How can a binder grip a surface with so few large side chains to hold? This site on the Biogenesis AIM24 protein from Streptomycetaceae is rich in alanine, glycine and proline, with scattered charged and larger hydrophobic residues. The binder is a nanobody, numbered sequentially along its chain, as is the target. Every structure and binding outcome here comes from assessing computer models, not from measurement.

Target sequence: MIEELGDRWLIRLRGNPVLAVRRTEAALSVTFADEVVLTIAGPALLTEGPATAPGAAAVTGDGWGRLVGSTVLSAVAFKSGALRLVFSTGHHLNVGGAEPGTEASLQKPGVFCWSCRPGGSAMEILGAGD

Starting nanobody: QVQLVESGGGLVQAGGSLRLSCAASGRTSSIPSSGWFRQAPGKEREFVAVVVILFDRTDYAHSVKGRFTISRDNAKNTVYLQMNSLKPEDTAVYYCAVKAFGDDGGYEYYWGQGTQVTVSS

Predicted structure:
């Protein structure tokens, strides 16, 4: 499920579909198949294409719902503290930060938990799931 | 590739108010949060306020809660710090700062040049 490289963790989610996106005033969750859930309560940016591209624009409001029915193309947790997902729609999602108010996680219960909080991020590998 | 320009600093009497502005240009679409820091002579730079853009959620250093308000203008890529009930201990250079997502999955850090705030007793 999780492959460690020198500067990042690869998370084997390729082909996993997005089932739901839910947003409250304080948090946003993305539910995938296989009990995988991304929860965001801090800095995050969803863009059409790479966030570093010239003219990249943040997706706002109801636009997050366009992810429903798409699949994951890649999922990477950088040891520098960010999480990036790329979706079949061409959207890129970047999550993370270390400043006050930061909170996010990507987890499959009993298998792995990536999280970030003020001060940094951590990857916990809990089991042998895929 | 993010440039930050602060303005609005100056000299003010204790109890007075100032509004700082931070205008961002360049790759502003890659900025998930914006903040203010300050540094008084002989002291370490300290956190003042932050806004998390996705939720428009704010947080503050304890020493400024209730007196300072961070806000942003959605259309202008500009972040403000409204400073009320100013005290001499608020005297410092105030820096706007952003973290932007980089290609290598980290944050790239950008700072303005700073604007002096001096509060006289």
């Amino acid at each position: 499920m999780i492959e460690e490289l020198g500067d990042r963790w690869l998370i084997r989610l390729r082909g996993n579909p997005v089932l739901a996106v839910r947003r409250t005033e304080a948090a946003l969750s993305v539910t995938f198949a296989d009990e995988v859930v991304l929860t965001i309560a801090g800095p995050a940016l969803l863009t059409e294409g790479p966030a570093t591209a010239p003219g990249a624009a943040a997706v706002t409001g109801d636009g997050w719902g366009r992810l429903v029915g798409s699949t994951v193309l890649s999922a990477v947790a950088f040891k520098s503290g960010a999480l990036r997902l790329v979706f079949s729609t061409g959207h890129h999602l970047n999550v993370g930060g270390a400043e006050p108010g930061t909170e996010a996680s990507l987890q499959k219960p009993g298998v792995f938990c990536w999280s970030c909080r003020p001060g940094g991020s951590a990857m916990e590998i809990l089991g042998a799931g895929d | 590739q993010v440039q930050l320009v602060e303005s609005g600093g100056g000299l003010v009497q204790a109890g007075g108010s100032l509004r700082l502005s931070c205008a961002a240009s360049g790759r502003t679409s890659s900025i998930p949060s914006s903040g203010w820091f300050r540094q008084a002579p002989g002291k370490e730079r300290e956190f003042v306020a932050v806004v998390v853009i996705l939720f428009d959620r704010t947080d503050y250093a304890h020493s400024v809660k209730g007196r300072f308000t961070i806000s942003r203008d959605n259309a202008k890529n500009t972040v403000y710090l409204q400073m009320n009930s100013l005290k001499p201990e608020d005297t410092a250079v105030y820096y706007c700062a952003v973290k932007a997502f980089g290609d290598d999955g980290g944050y790239e850090y950008y700072w303005g040049q700073g604007t002096q705030v001096t509060v006289s007793s």

Substitutions are always in the nanobody. Each round is compared with the working design, the best so far.

Round 1. CDR2's Leu54 rests against target Trp64, and its backbone hydrogen-bonds to target Arg23. Is Leu54 to Arg predicted to give a better, worse or equivalent binder?

Result: Much worse. No reliable binding pose emerges. A long, charged side chain probably fits poorly where compact leucine meets tryptophan.

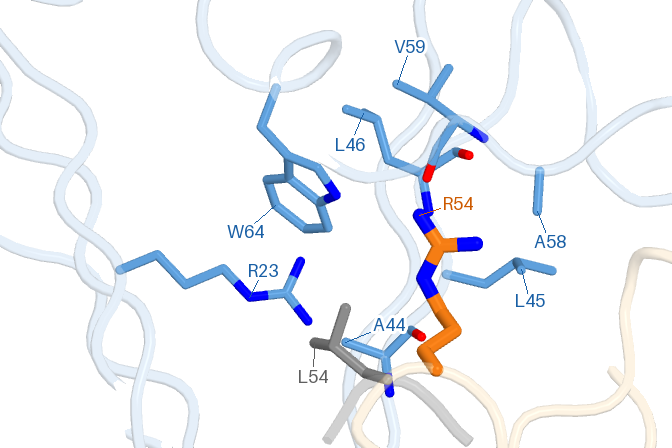
Leu54 to Arg, overlaid on the earlier pose near target Arg23 and Trp64, with the old side chain gray, the new orange and target residues blue. Here and below, any dashes link polar atoms that lie close in one sampled model; some don't hold up in repeat predictions, and the text doesn't count them.

Round 2. CDR2's Val52 touches target Gly42 and Pro43, Leu54 touches target Trp64, and CDR3's Lys99 forms a salt bridge with target Glu99. What is the predicted effect of Val52 to Phe, Leu54 to Arg and Lys99 to Gly?

Result: Strongly unfavourable. The model cannot place the nanobody confidently. Arg54 alone did the same, so this says little about the other two.

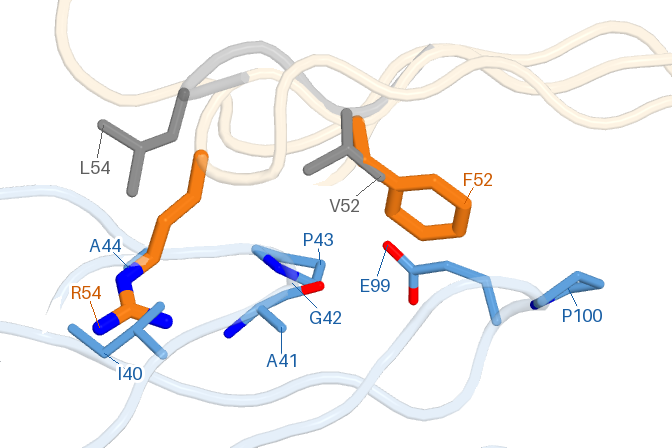
Val52 to Phe and Leu54 to Arg, overlaid on the earlier pose, with target Gly42 and Pro43.

Round 3. CDR1's Arg27 touches target Thr52 and hydrogen-bonds to its backbone. In CDR2, Phe55 contacts target Ala26, Ala27, Leu28, Ile40, Ala41 and Gly42, while Asp59 grazes target Pro100 and Gly101. With Arg27 to His, Phe55 to Met and Asp59 to Tyr, is predicted binding better, worse or the same?

Result: Better, and this becomes the working design. His27 meets target Pro54, Tyr59 lies against Pro100 and Gly101, and Met55 keeps only Ala27. Gains at 27 or 59 may outweigh the reduced contact at 55, but their shares are unknown.

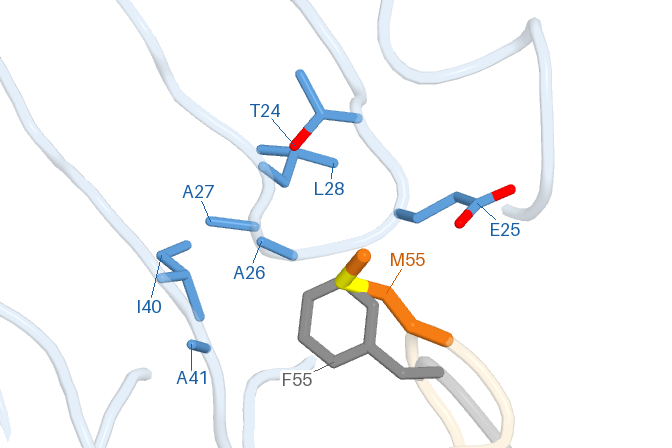
Phe55 to Met, with target Ala26, Ala27, Leu28 and Ile40.

Round 4. CDR3's Gly105 makes backbone hydrogen bonds with target Ser80 and Ala82. Should Gly105 to Tyr give a better, worse or equivalent binder in the model?

Result: Worse. The Ser80 bond survives, but the Ala82 bond goes, and the binder's Phe101 loses touch with target Ala82 and Gly96. The ring may shift the loop.

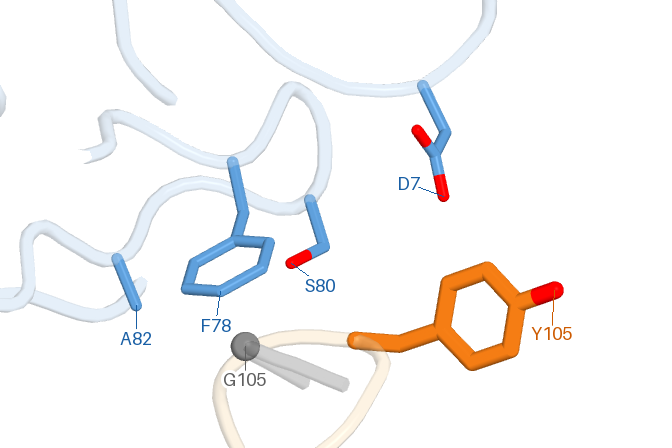
Gly105 to Tyr, with target Phe78, Ser80 and Ala82.

Round 5. Besides pairing with target Glu99, the binder's Lys99 hydrogen-bonds to the backbone of target Gly96. How would you characterise the predicted effect of Lys99 to Gln?

Result: Strongly unfavourable, with no dependable pose. Glutamine can donate hydrogen bonds but is shorter and neutral, suggesting that the salt bridge matters.

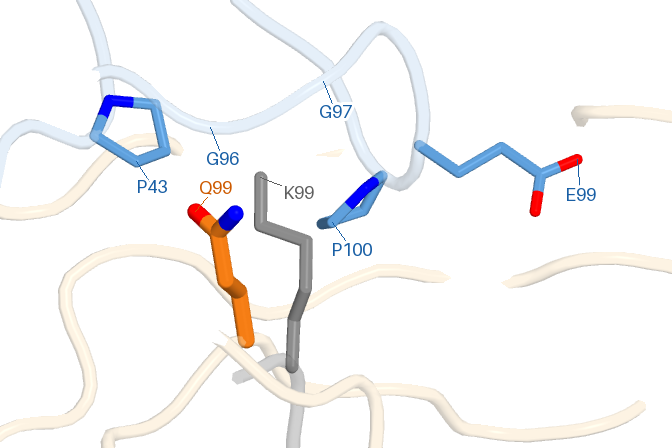
Lys99 to Gln, with target Gly96 and Glu99.

Round 6. CDR1's Ser30 brushes target Leu45 and Ala51, CDR2's Arg57 hydrogen-bonds to the target's Ala26 backbone, and the backbone of CDR3's Asp104 bonds to target Ser80. Do Ser30 to Gly, Arg57 to Tyr and Asp104 to Leu leave predicted binding better, worse or the same?

Result: Much worse. The modelled complex becomes uncertain. Losing arginine's hydrogen bond could contribute, but no substitution can be singled out.

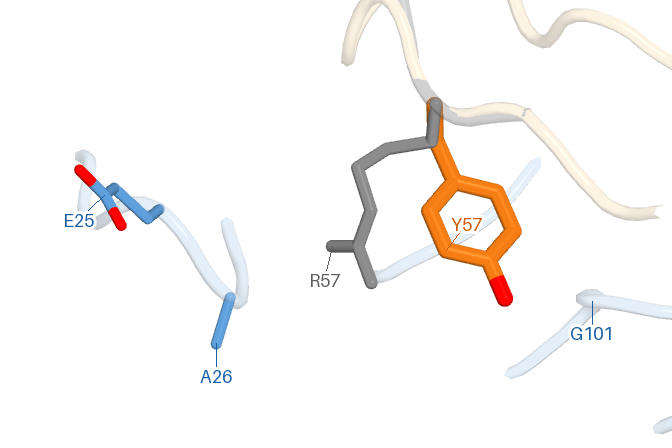
Arg57 to Tyr, overlaid on the earlier pose, with target Glu25, Ala26 and Gly101.

Round 7. The binder's Met55 touches target Ala27. Is Met55 to Phe expected to give a better, worse or equivalent binder?

Result: Much better, and the working design now carries it. The ring again reaches target Ala26, Ala27, Leu28, Ile40, Ala41 and Gly42, apparently filling this hydrophobic patch as flexible methionine does not. Round 3 therefore seems to have improved despite Met55.

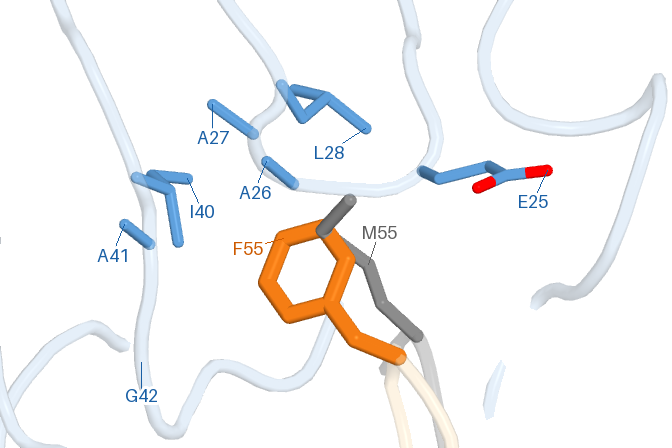
Met55 to Phe, with target Ala26, Ala27, Leu28, Ile40, Ala41 and Gly42.

Round 8. The binder's Tyr59 lies against target Pro100 and Gly101. What does Tyr59 to Ile do to predicted binding?

Result: Binding suffers. Isoleucine touches both residues, but the binder's Arg57 loses target Ala26 and Phe55 loses target Gly42. A flat ring against proline may seat CDR2 better than a branched chain.

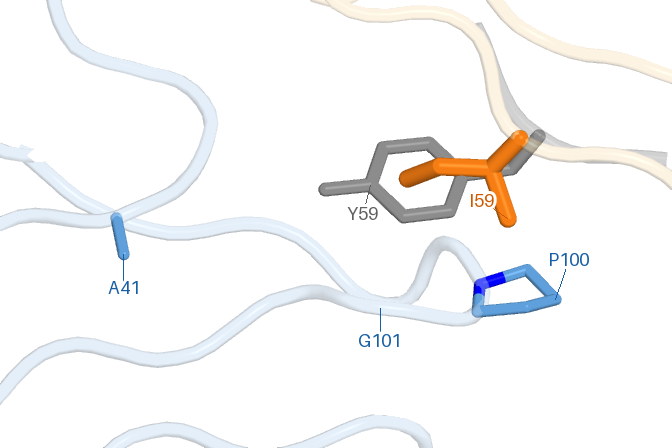
Tyr59 to Ile, with target Pro100 and Gly101.

Round 9. CDR3's Phe101 sits among target Ala44, Leu45, Ala82, Asn94, Val95 and Gly96. Is the Phe101 to Trp variant predicted to bind better, worse or the same?

Result: Much worse. Tryptophan gains Pro43 but loses Ala82 and Gly96, and the binder's Asp104 and Gly105 lose backbone bonds to target Ser80 and Ala82, respectively. The larger ring probably displaces the loop.

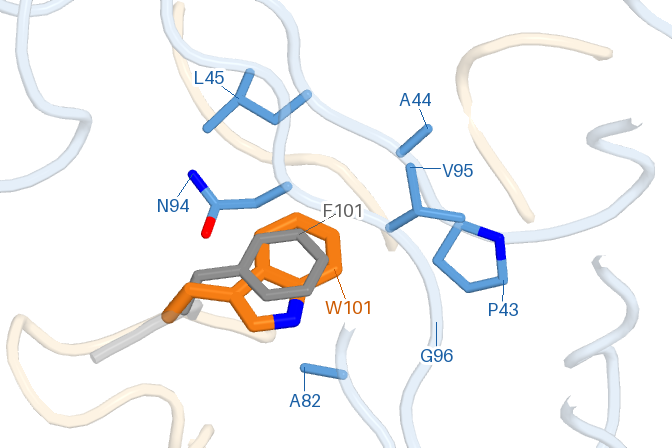
Phe101 to Trp, with target Pro43, Leu45, Ala82 and Val95.

Round 10. CDR1's Pro32 makes slight contact with target Pro43 and Ala44. Does Pro32 to Gln give a better, worse or equivalent modelled binder?

Result: Much worse, with no convincing pose. Such light contacts do not explain this; proline may hold CDR1 in shape.

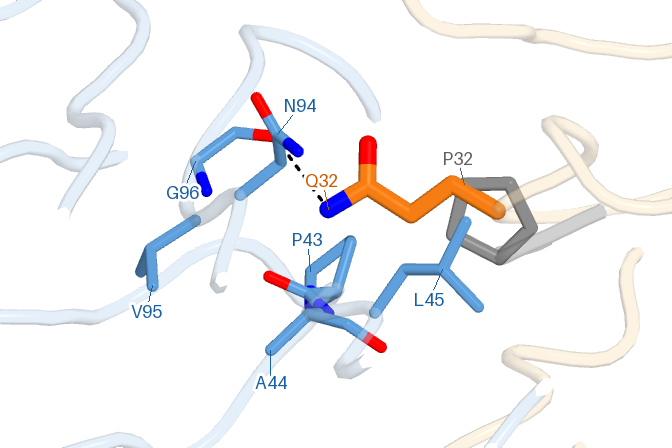
Pro32 to Gln, with target Pro43 and Ala44.

Round 11. The binder's Leu54 meets target Arg23 and Trp64, Phe55 occupies the patch around target Leu28 and Ile40, and the backbone of CDR3's Gly106 bonds to target Ser80. What effect is expected from Leu54 to Tyr, Phe55 to Gln and Gly106 to Tyr?

Result: Strongly unfavourable. The model settles on no trustworthy arrangement. Polar glutamine seems ill suited to the hydrophobic patch, though either tyrosine could also be responsible.

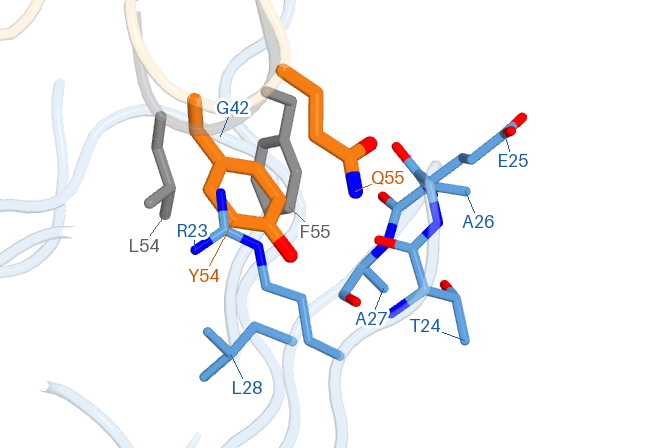
Phe55 to Gln and Leu54 to Tyr, overlaid on the earlier pose, with target Arg23, Ala27 and Leu28.

Round 12. CDR1's Ser29 touches target Ala57 and bonds to the Ala56 backbone. Gly105 bonds to target Ser80 and Ala82. CDR3's Tyr107 covers target Gly81, Ala82, Gly96 and Gly97, bonding to the Gly81 and Gly97 backbones. With Ser29 to Asp, Gly105 to Arg and Tyr107 to Trp, is predicted binding better, worse or the same?

Result: About the same, so the working design stays. Asp29 makes a backbone bond with target Ala58, Arg105 keeps only the Ser80 bond, and Trp107 lies across target Ser80, Ala82, Gly97 and Ala98. Gains and losses may cancel. Position 105 can evidently take a large side chain, at least in this combination.

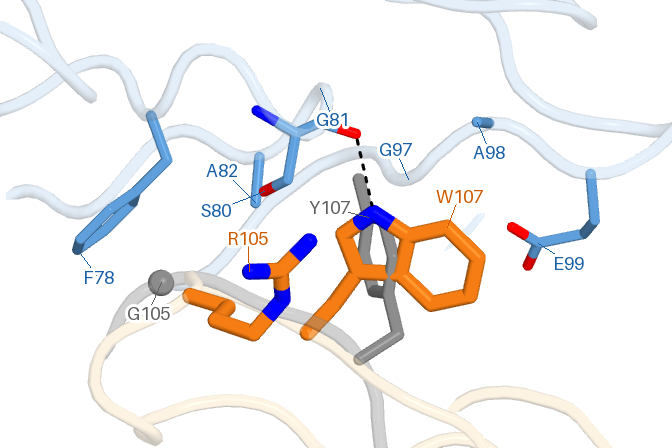
Tyr107 to Trp and Gly105 to Arg, with target Ser80, Ala82 and Gly97.

Round 13. The binder's His27 lies along target Pro54, Gly55 and Ala56, bonding to the Ala56 backbone. Val52 touches target Gly42 and Pro43, and Tyr59 touches target Pro100 and Gly101. Do His27 to Arg, Val52 to His and Tyr59 to Asp predict a better, worse or equivalent binder?

Result: Much worse, without a credible pose. Arg27 and Asp59 both allowed a pose in the starting design, so suspicion falls on His52, which may crowd the target surface.

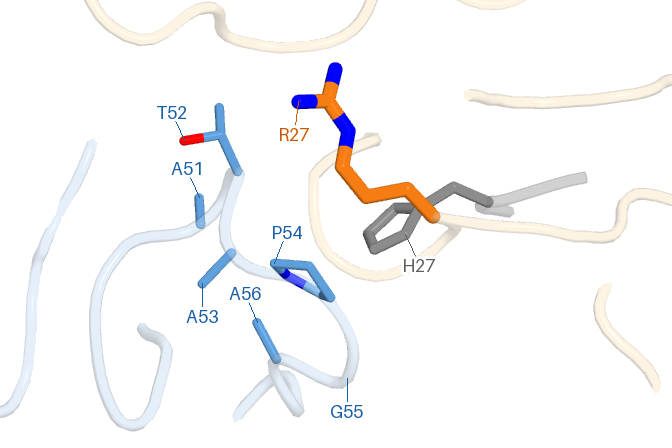
His27 to Arg, with target Thr52, Pro54, Gly55 and Ala56.

Round 14. The binder's Tyr107 covers and hydrogen-bonds to the surface around target Gly81 and Gly97. What is the computed effect of Tyr107 to Arg?

Result: Unfavourable. Arginine forms a salt bridge with target Glu99 and bonds to the Gly96 backbone, but the ring's contacts vanish, as does the bond from the binder's Ser33 to Glu99. This glycine-rich surface seems to prefer an aromatic face.

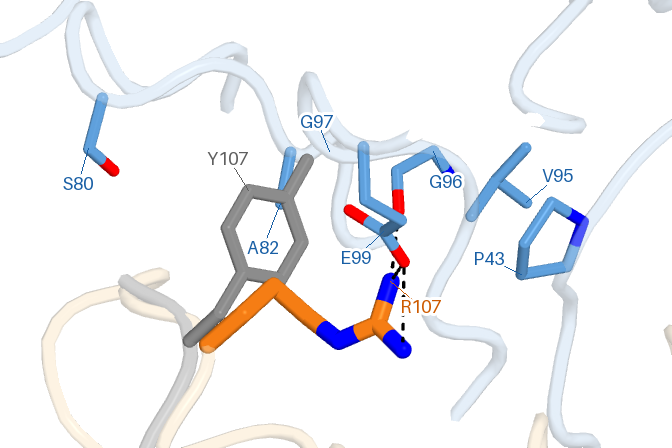
Tyr107 to Arg, with target Gly96, Gly97 and Glu99.

Round 15. The binder's Val52, Leu54 and Tyr59 rest against target Pro43, Trp64 and Pro100, respectively. With Val52 to Asn, Leu54 to Phe and Tyr59 to Asp, is predicted binding better, worse or the same?

Result: Much worse. The nanobody's placement is unresolved. Altering three nonpolar contacts together may unseat CDR2, but the causes cannot be separated.

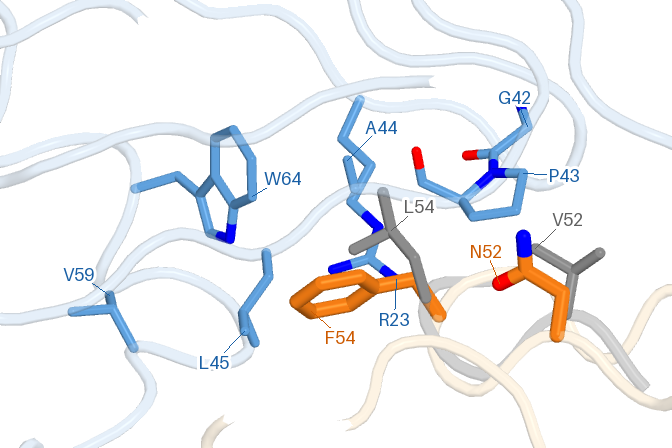
Leu54 to Phe and Val52 to Asn, overlaid on the earlier pose, with target Gly42, Pro43 and Trp64.

The best design overall comes from round 7. It differs from the start by Arg27 to His and Asp59 to Tyr, has a confidently modelled interface, and is predicted to bind much better.

Final nanobody: QVQLVESGGGLVQAGGSLRLSCAASGHTSSIPSSGWFRQAPGKEREFVAVVVILFDRTYYAHSVKGRFTISRDNAKNTVYLQMNSLKPEDTAVYYCAVKAFGDDGGYEYYWGQGTQVTVSS

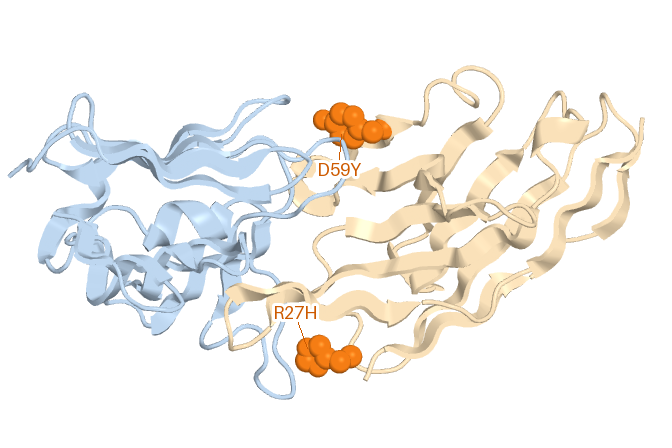
The final complex, with the target pale blue, the nanobody pale orange and the side chains that differ from the start as orange spheres.

For this target, the predictions favour closely fitted hydrophobic side chains: Phe55 by target Leu28 and Ile40, Phe101 by target Leu45 and Val95, and Leu54 against target Trp64. They favour rings over the proline- and glycine-rich loops, with tyrosine at 59, an aromatic at 107 and histidine at 27, although His27 was never tested alone. They also favour Lys99 opposite target Glu99, proline at 32, and a CDR3 backbone able to bond with target Ser80 and Ala82.

The predictions argue against arginine at 54 or 107, glutamine at 32 or 99, methionine at 55, isoleucine at 59, tryptophan at 101 and tyrosine at 105. Val52 also looks worth keeping, though its replacements were only tried alongside other substitutions.